Designing a minibinder against NosL

A surface that sets exposed methionines and phenylalanines among charged side chains poses two chemical problems: a binder must cover the nonpolar groups, and it must replace the water it strips from the polar ones. Such a site lies across loops and helices of NosL, a nitrous oxide reductase accessory protein from Haloferacaceae.

Target sequence: MPTSLSRRRLVVAAGALTVGLAGCTGGDGDATPTATPTSTTARTDPAPVPAEASCAVCNMVPANFPDYNAQLTVEAGDRVFFCSSGCFGAYYVDPGHFEPSHEGTTFAGLWVHDHETKELIDARSAWFVRETNADRVDDPMQRNPLPFADRADAEAYVAGYDDLSEADILRLDDFDTDLATFYRGRFFE

Starting binder: QNYFTGVTLREARIPYEYFRDAFRDFLRRNPTPGARRTPRFKRKRRKYEIALRAAYEAYQEKLREQ

Co-folded model of the target and the binder:
């Protein structure tokens, strides 16, 4: 006796919503110069650091640390700035501690500065050295995970010091509560 | 430059204590006059002092609001 079991899976594919806007700009009067329109930075692109923004972890002004500051966006669109990669890492691991509305969030864009070139880089593609010596860090947060765009630069860095090795080279996905506490434990109290 | 904006008293106290302790530890690691004359030490001292002063002023302002 053949028995047929059929499972209906109704997958409703959401159609692409196309909104055609025909902009109409009428200019009948004498024009006083208007302010240039402010461009909106996509959440997948880094933005200039606002002069007045506060670090979400330590409350320093990230604009004062142009070689070290970091930023991220959540998928909902909010943008968050940090004075350094250590504060960035603490927020990345436990965003809800610092901003309750970001509990359990997913991130859209993440950017840190390369330790040597001082260029802003994609944190998901970066290699981080788990630096423990505050005398090798050129900012007052004592210790930071040091970002590098290229793994070879991270390898050269750890090879330069007897207390570091390739075991100290991390990816963003390796960041956890222990690492965040090591660098910024005071701010979880 | 103002390093701390729009904070509560608790939010001002934690960074002040962190940078106070960080500066103290920096001085302990560099105890000799010879080390303290180097350009590297002077550069780092300036960064610690700027951060600590900003954090101290923010904390003192919030204390006065109590």
């Amino acid at each position: 006796m053949p028995t047929s079991l059929s499972r209906r899976r109704l997958v409703v594919a959401a159609g692409a919503l196309t909104v055609g806007l025909a902009g109409c700009t009428g200019g009948d009067g004498d024009a006083t110069p208007t302010a240039t329109p402010t461009s909106t930075t996509a959440r997948t692109d880094p933005a200039p650091v606002p002069a007045e923004a506060s670090c979400a972890v330590c409350n320093m002004v990230p604009a004062n640390f142009p070689d070290y500051n970091a930023q991220l966006t959540v998928e909902a669109g909010d943008r968050v700035f940090f004075c350094s990669s250590g504060c960035f890492g603490a927020y990345y691991v436990d965003p809800g501690h610092f901003e309750p509305s970001h509990e359990g969030t997913t991130f859209a864009g993440l950017w840190v500065h390369d330790h040597e070139t001082k260029e802003l880089i994609d944190a998901r593609s970066a290699w981080f050295v788990r630096e423990t010596n505050a005398d090798r860090v050129d900012d007052p947060m004592q210790r930071n995970p040091l970002p590098f765009a290229d793994r070879a630069d991270a390898e050269a860095y750890v090879a330069g010091y007897d207390d570091l090795s390739e075991a100290d080279i991390l990816r963003l996905d390796d960041f956890d509560t222990d690492l965040a506490t090591f660098y910024r434990g005071r701010f979880f109290e | 430059q103002n390093y701390f904006t729009g904070v509560t008293l608790r939010e001002a106290r934690i960074p002040y204590e962190y940078f106070r302790d960080a500066f103290r530890d920096f001085l302990r690691r560099n105890p000799t006059p010879g080390a303290r004359r180097t350009p590297r030490f002077k550069r780092k001292r300036r960064k610690y002092e700027i951060a600590l002063r900003a954090a101290y002023e923010a904390y003192q302002e919030k204390l006065r609001e109590q």

All structures and binding outcomes here were computer predictions, not measurements. Each mutant was made from the best design so far, called the parent, and compared with it.

(1) The first mutant was F4L/T5S/I14L/D25L. In the binder's N-terminal loop, F4 lay against target N59 and M60, and T5 grazed target S54. In helix 1, I14 rested on target R186 and F187, and D25 grazed target Q142. The result was a large predicted loss, and the parent stayed. No reliable pose emerged; reshaping two nonpolar contacts together may have been too disruptive.

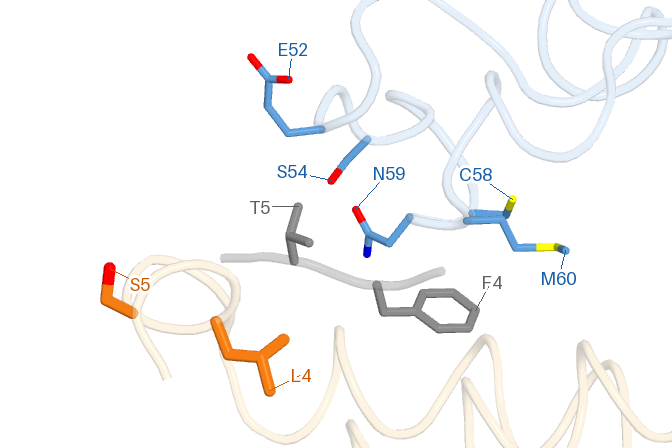
F4L and T5S, laid onto the parent's pose near target S54, N59 and M60, with old side chains gray, new ones orange and target residues blue. Each close-up shows one of several predicted models, with close polar atoms joined by dashes; the description keeps to bonds found in a majority of the models.

(2) E11Q/R40L changed E11 in helix 1, which brushed target N59, and R40 in helix 3, which had no lasting target contact. The pair was predicted to boost binding and was carried forward. Neither new residue engaged the target steadily, and binder Q1 lost its hydrogen bond to target N64, so the contacts did not explain the gain.

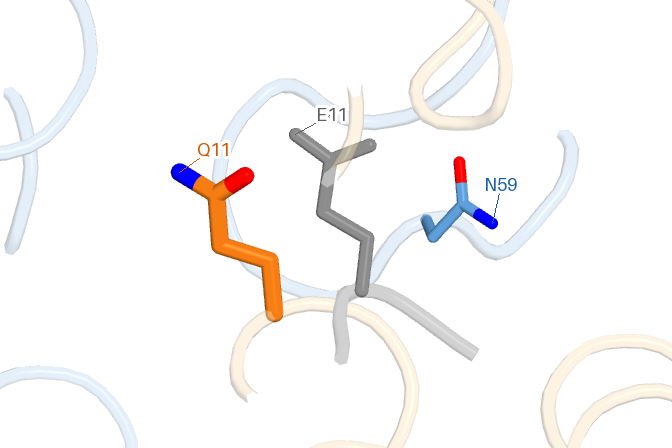
E11Q, shown with target N59.

(3) A22T/R29K altered helix 1, where A22 touched target Q142, and R29 met target A134 and formed a salt bridge with target D135. This mutant was predicted to diminish binding and was dropped. T22 added a hydrogen bond to Q142, but the pose shifted, K29 found no steady partner, and binder K44 lost its bond to the D135 backbone. The losses around D135 probably outweighed the new bond.

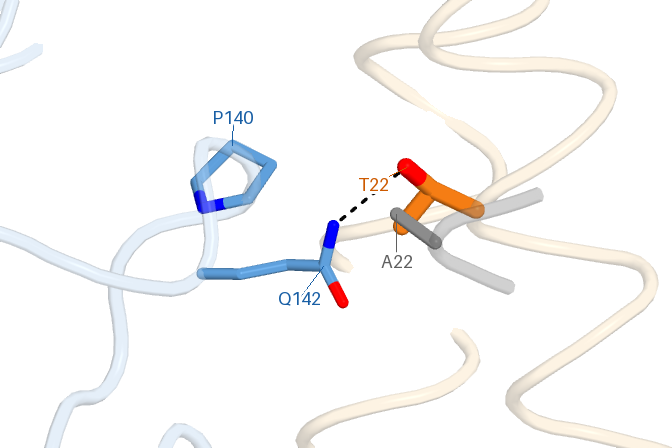
A22T, shown with target P140 and Q142.

(4) N2R/T5I/Q11E/N30H replaced residues with little hold on the target; only N2 even brushed it, at target S54. A predicted gain made this the parent. In a shifted pose, the R2 backbone hydrogen-bonded to target N64, I5 lay against target E52 and V61, E11 met target N59, and H30 hydrogen-bonded to target D135. Any of these additions could have helped.

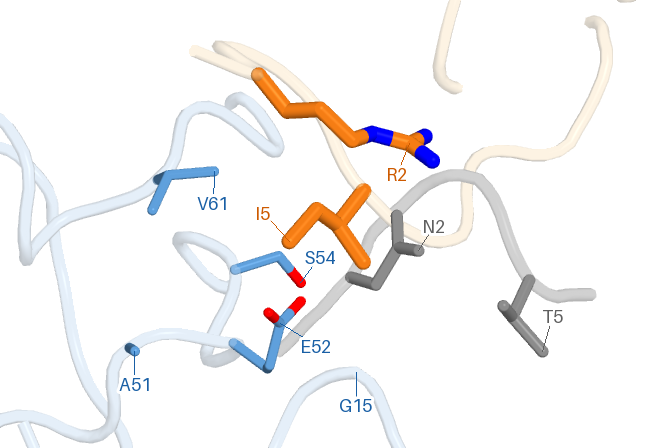
T5I and N2R near target E52, S54 and V61, with the old binder laid onto the new pose.

(5) K44Y/Y48L edited helix 3. K44 had hydrogen-bonded to target Q142 and the backbone of target A134 and V137, touched target D135 and paired with target D138; Y48 leaned on Q142. The predicted loss was large, and both edits were discarded. The mutant could not be placed with confidence, plausibly because tyrosine could not reproduce the network around lysine's charged tip, although Y48L may have contributed.

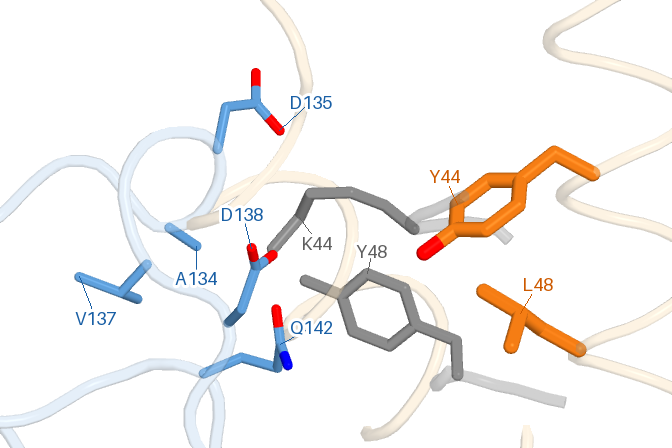
K44Y and Y48L, laid onto the parent's pose near target A134, D135, V137, D138 and Q142.

(6) P15G removed a helix 1 proline that sat against target F187. It was predicted to boost binding and was kept. G15 hardly reached F187, but the pose shifted and the backbone of binder I5 gained hydrogen bonds to target S54 and N59. Losing the ring may have let the binder settle more favorably.

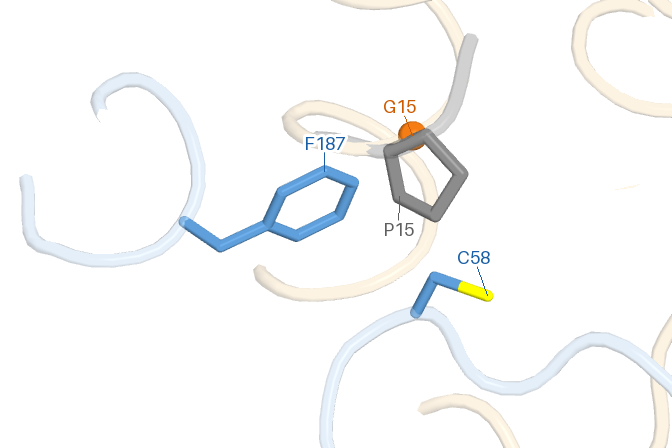
P15G, shown with target C58 and F187.

(7) I14F enlarged the side chain resting on target R186 and F187. Predicted binding was essentially unchanged, so the parent stayed. F14 kept both contacts and also reached target E189, suggesting room for a ring but little reward for it.

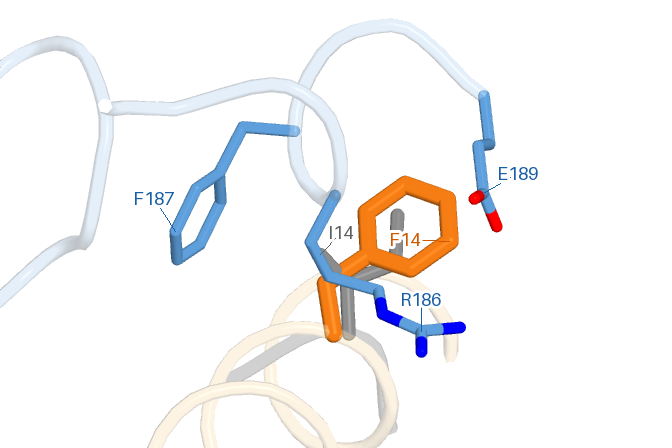
I14F, shown with target R186, F187 and E189.

(8) G15Y put an aromatic ring where glycine had just skimmed target F187. It was predicted to diminish binding sharply and was rejected. Y15 contacted target C58, N59 and F187, but binder E11 left N59, and the I5 backbone lost its bond to target S54 and bonded differently to N59. Bulk here probably crowded the neighboring contacts.

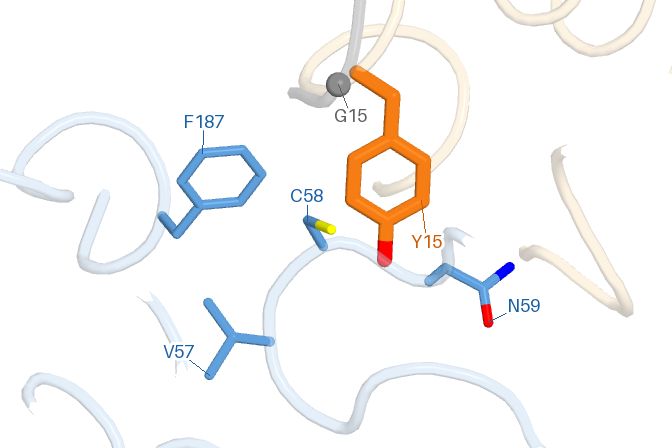
G15Y, shown with target V57, C58, N59 and F187.

(9) G6Q added a side chain to a loop glycine that lightly touched target R7 and N59. Predicted binding held level, and the edit was not kept. Q6 grazed target S54 in a shifted pose. Binder Q1 and R2 traded target N64 for target G77 and D78, perhaps an even exchange.

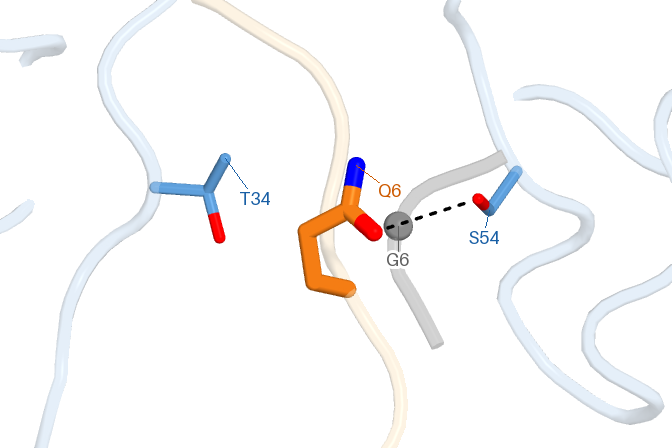
G6Q near target T34 and S54, with the old binder laid onto the new pose.

(10) F4A/I5Y/V7D/Y18F changed three loop residues that together covered target E52, N59, M60 and V61. It also removed the hydroxyl of Y18, a residue that lay among target M141, R186 and F187 and hydrogen-bonded to target R184 and the M141 backbone. A large predicted loss left the parent in place. The pose moved, the edited loop residues gave up that coverage, and F18 kept M141 and F187 without the hydrogen bonds. Lost packing and lost polar bonds were both plausible causes.

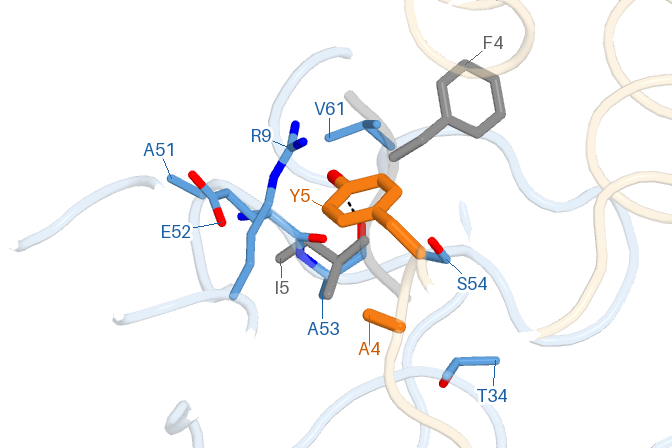
I5Y and F4A near target E52, A53, S54 and V61, with the old binder laid onto the new pose.

(11) Y48Q replaced the helix 3 ring that leaned on target Q142. There was no clear predicted change, and Y48 was retained. Q48 still touched Q142 and added a hydrogen bond to it, so an aromatic ring seemed unnecessary here.

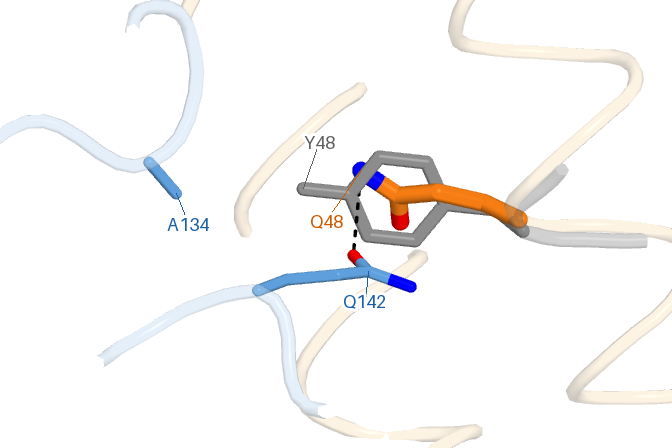
Y48Q, shown with target A134 and Q142.

(12) I5T/R10E altered I5, whose side chain covered target E52 and V61, and R10, which hydrogen-bonded to the backbone of target E189. The mutant brought a predicted loss and was set aside. In a shifted pose, T5 kept a backbone bond to target S54 but lay against target P37, while E10 had no steady partner. Threonine offers less nonpolar surface, and glutamate cannot donate arginine's hydrogen bond; either could have mattered.

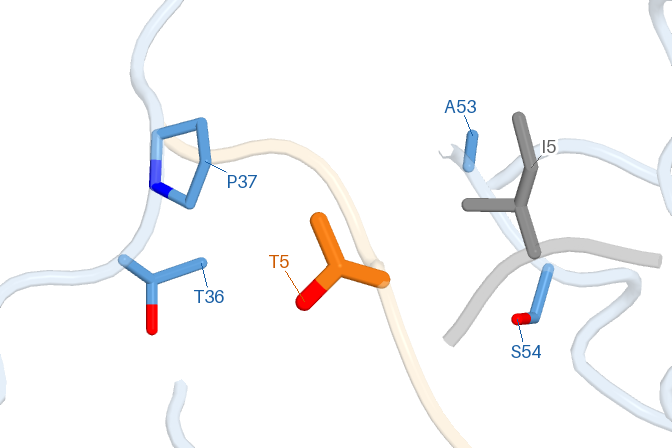
I5T near target T36, P37, A53 and S54, with the old binder laid onto the new pose.

(13) F26L/Y59L trimmed two aromatics: F26 in helix 1 grazed target D135, and Y59 in helix 3 made no lasting target contact. Predicted binding stayed about the same, and the parent remained. The leucines were just as peripheral, which probably explained the result. Elsewhere, binder L40 reached D135 and binder Q1 lost its bond to target N64.

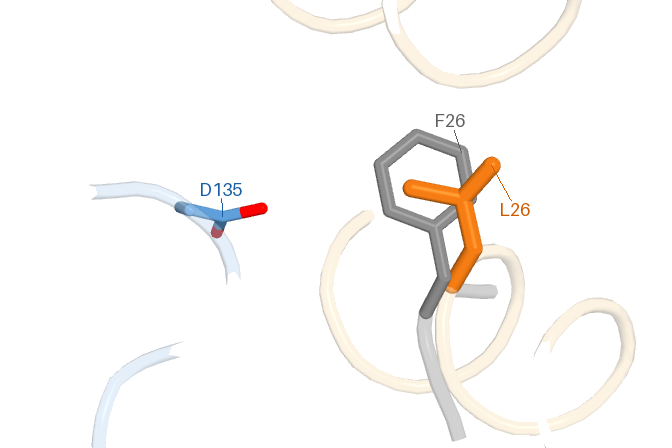
F26L, shown with target D135.

(14) G6T/H30N changed the glycine skimming target R7 and N59 and the histidine that touched and hydrogen-bonded to target D135. The pair was predicted to diminish binding and was dropped. The binder took a different pose, with neither new residue steadily engaged. The missing D135 bond, or a branched residue restricting the loop, may have been responsible.

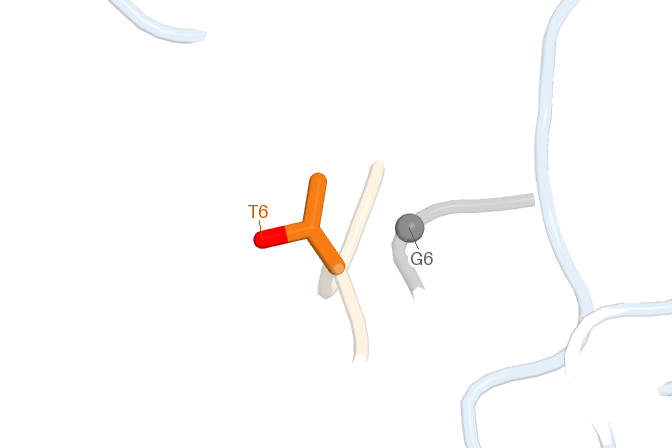
G6T, with the old binder laid onto the new pose and no target residue close enough to draw.

(15) F26L/A51Y combined the edit beside target D135 with one at A51, a helix 3 residue without steady target contact in the parent. This was predicted to boost binding and became the parent. L26 still only grazed D135, whereas Y51 spanned target M60, F65 and P140. Binder Y3 gained contacts with target N64 and F65, though binder I5 lost its backbone bonds. The ring's nonpolar coverage was the likelier cause, given mutant 13, but A51Y was never tested alone.

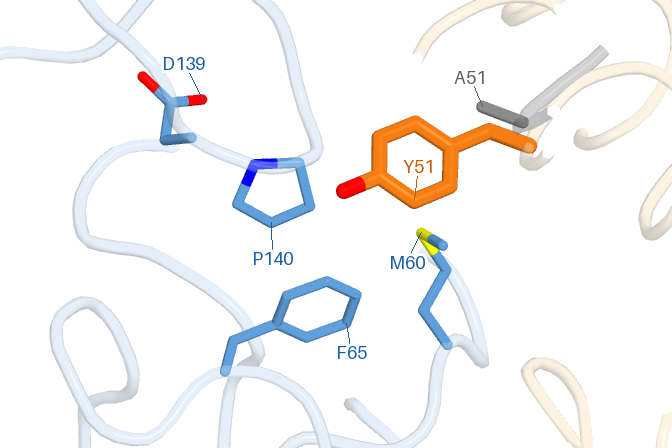
A51Y, shown with target M60, F65, D139 and P140.

(16) I14V shortened the side chain lying on target R186 and F187. The prediction was neutral, and I14 stayed. V14 held both contacts, suggesting that this position tolerated nonpolar residues of several sizes.

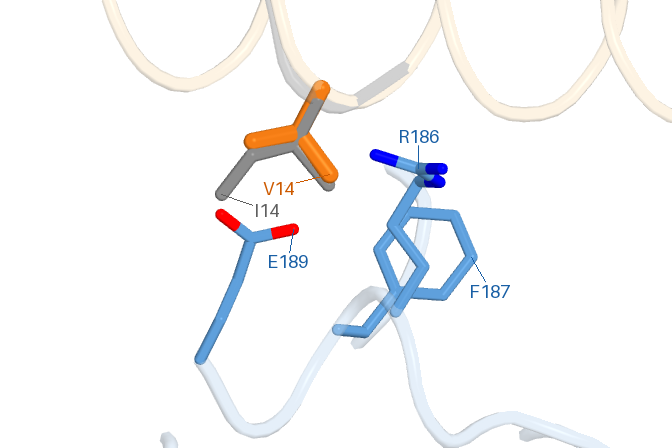
I14V, shown with target R186, F187 and E189.

The best design was mutant 15, which carried N2R/T5I/P15G/F26L/N30H/R40L/A51Y. It showed a large predicted gain over the start and a confidently modelled interface.

Final binder: QRYFIGVTLREARIGYEYFRDAFRDLLRRHPTPGARRTPLFKRKRRKYEIYLRAAYEAYQEKLREQ

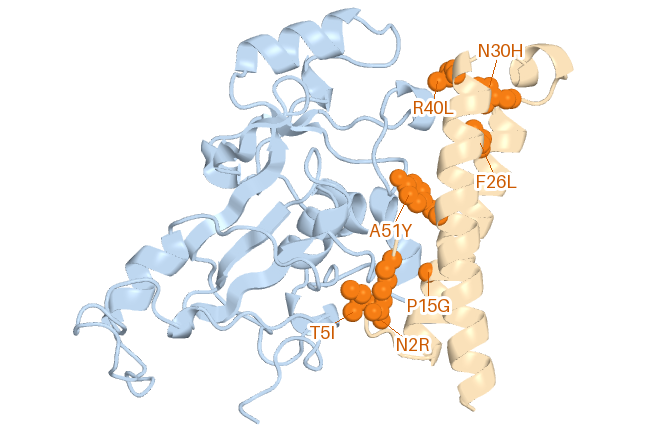
The whole final complex, with the target pale blue, the binder pale orange and side chains that differ from the start as orange spheres.

The predictions favored nonpolar cover over target N59, M60, V61 and F65, supplied by binder Y3, F4, I5 and V7 in the loop, F19 in helix 1 and Y51 in helix 3. Around target M141, R186 and F187, the favored binder had a nonpolar residue at 14, glycine at 15 and a hydrogen-bonding tyrosine at 18. Polar partners completed the interface: binder E17 and D21 paired with target R186, binder R29 and H30 met target D135, and binder R10 and K44 bonded to the target backbone. Binder position 48 accepted either tyrosine or glutamine.

The clearest thing to avoid was bulk at binder position 15, even when it added contacts. Less certainly, because those edits came in groups, the predictions also disfavored stripping nonpolar side chains from the binder's loop or removing its polar bonds at positions 10, 18, 29, 30 and 44.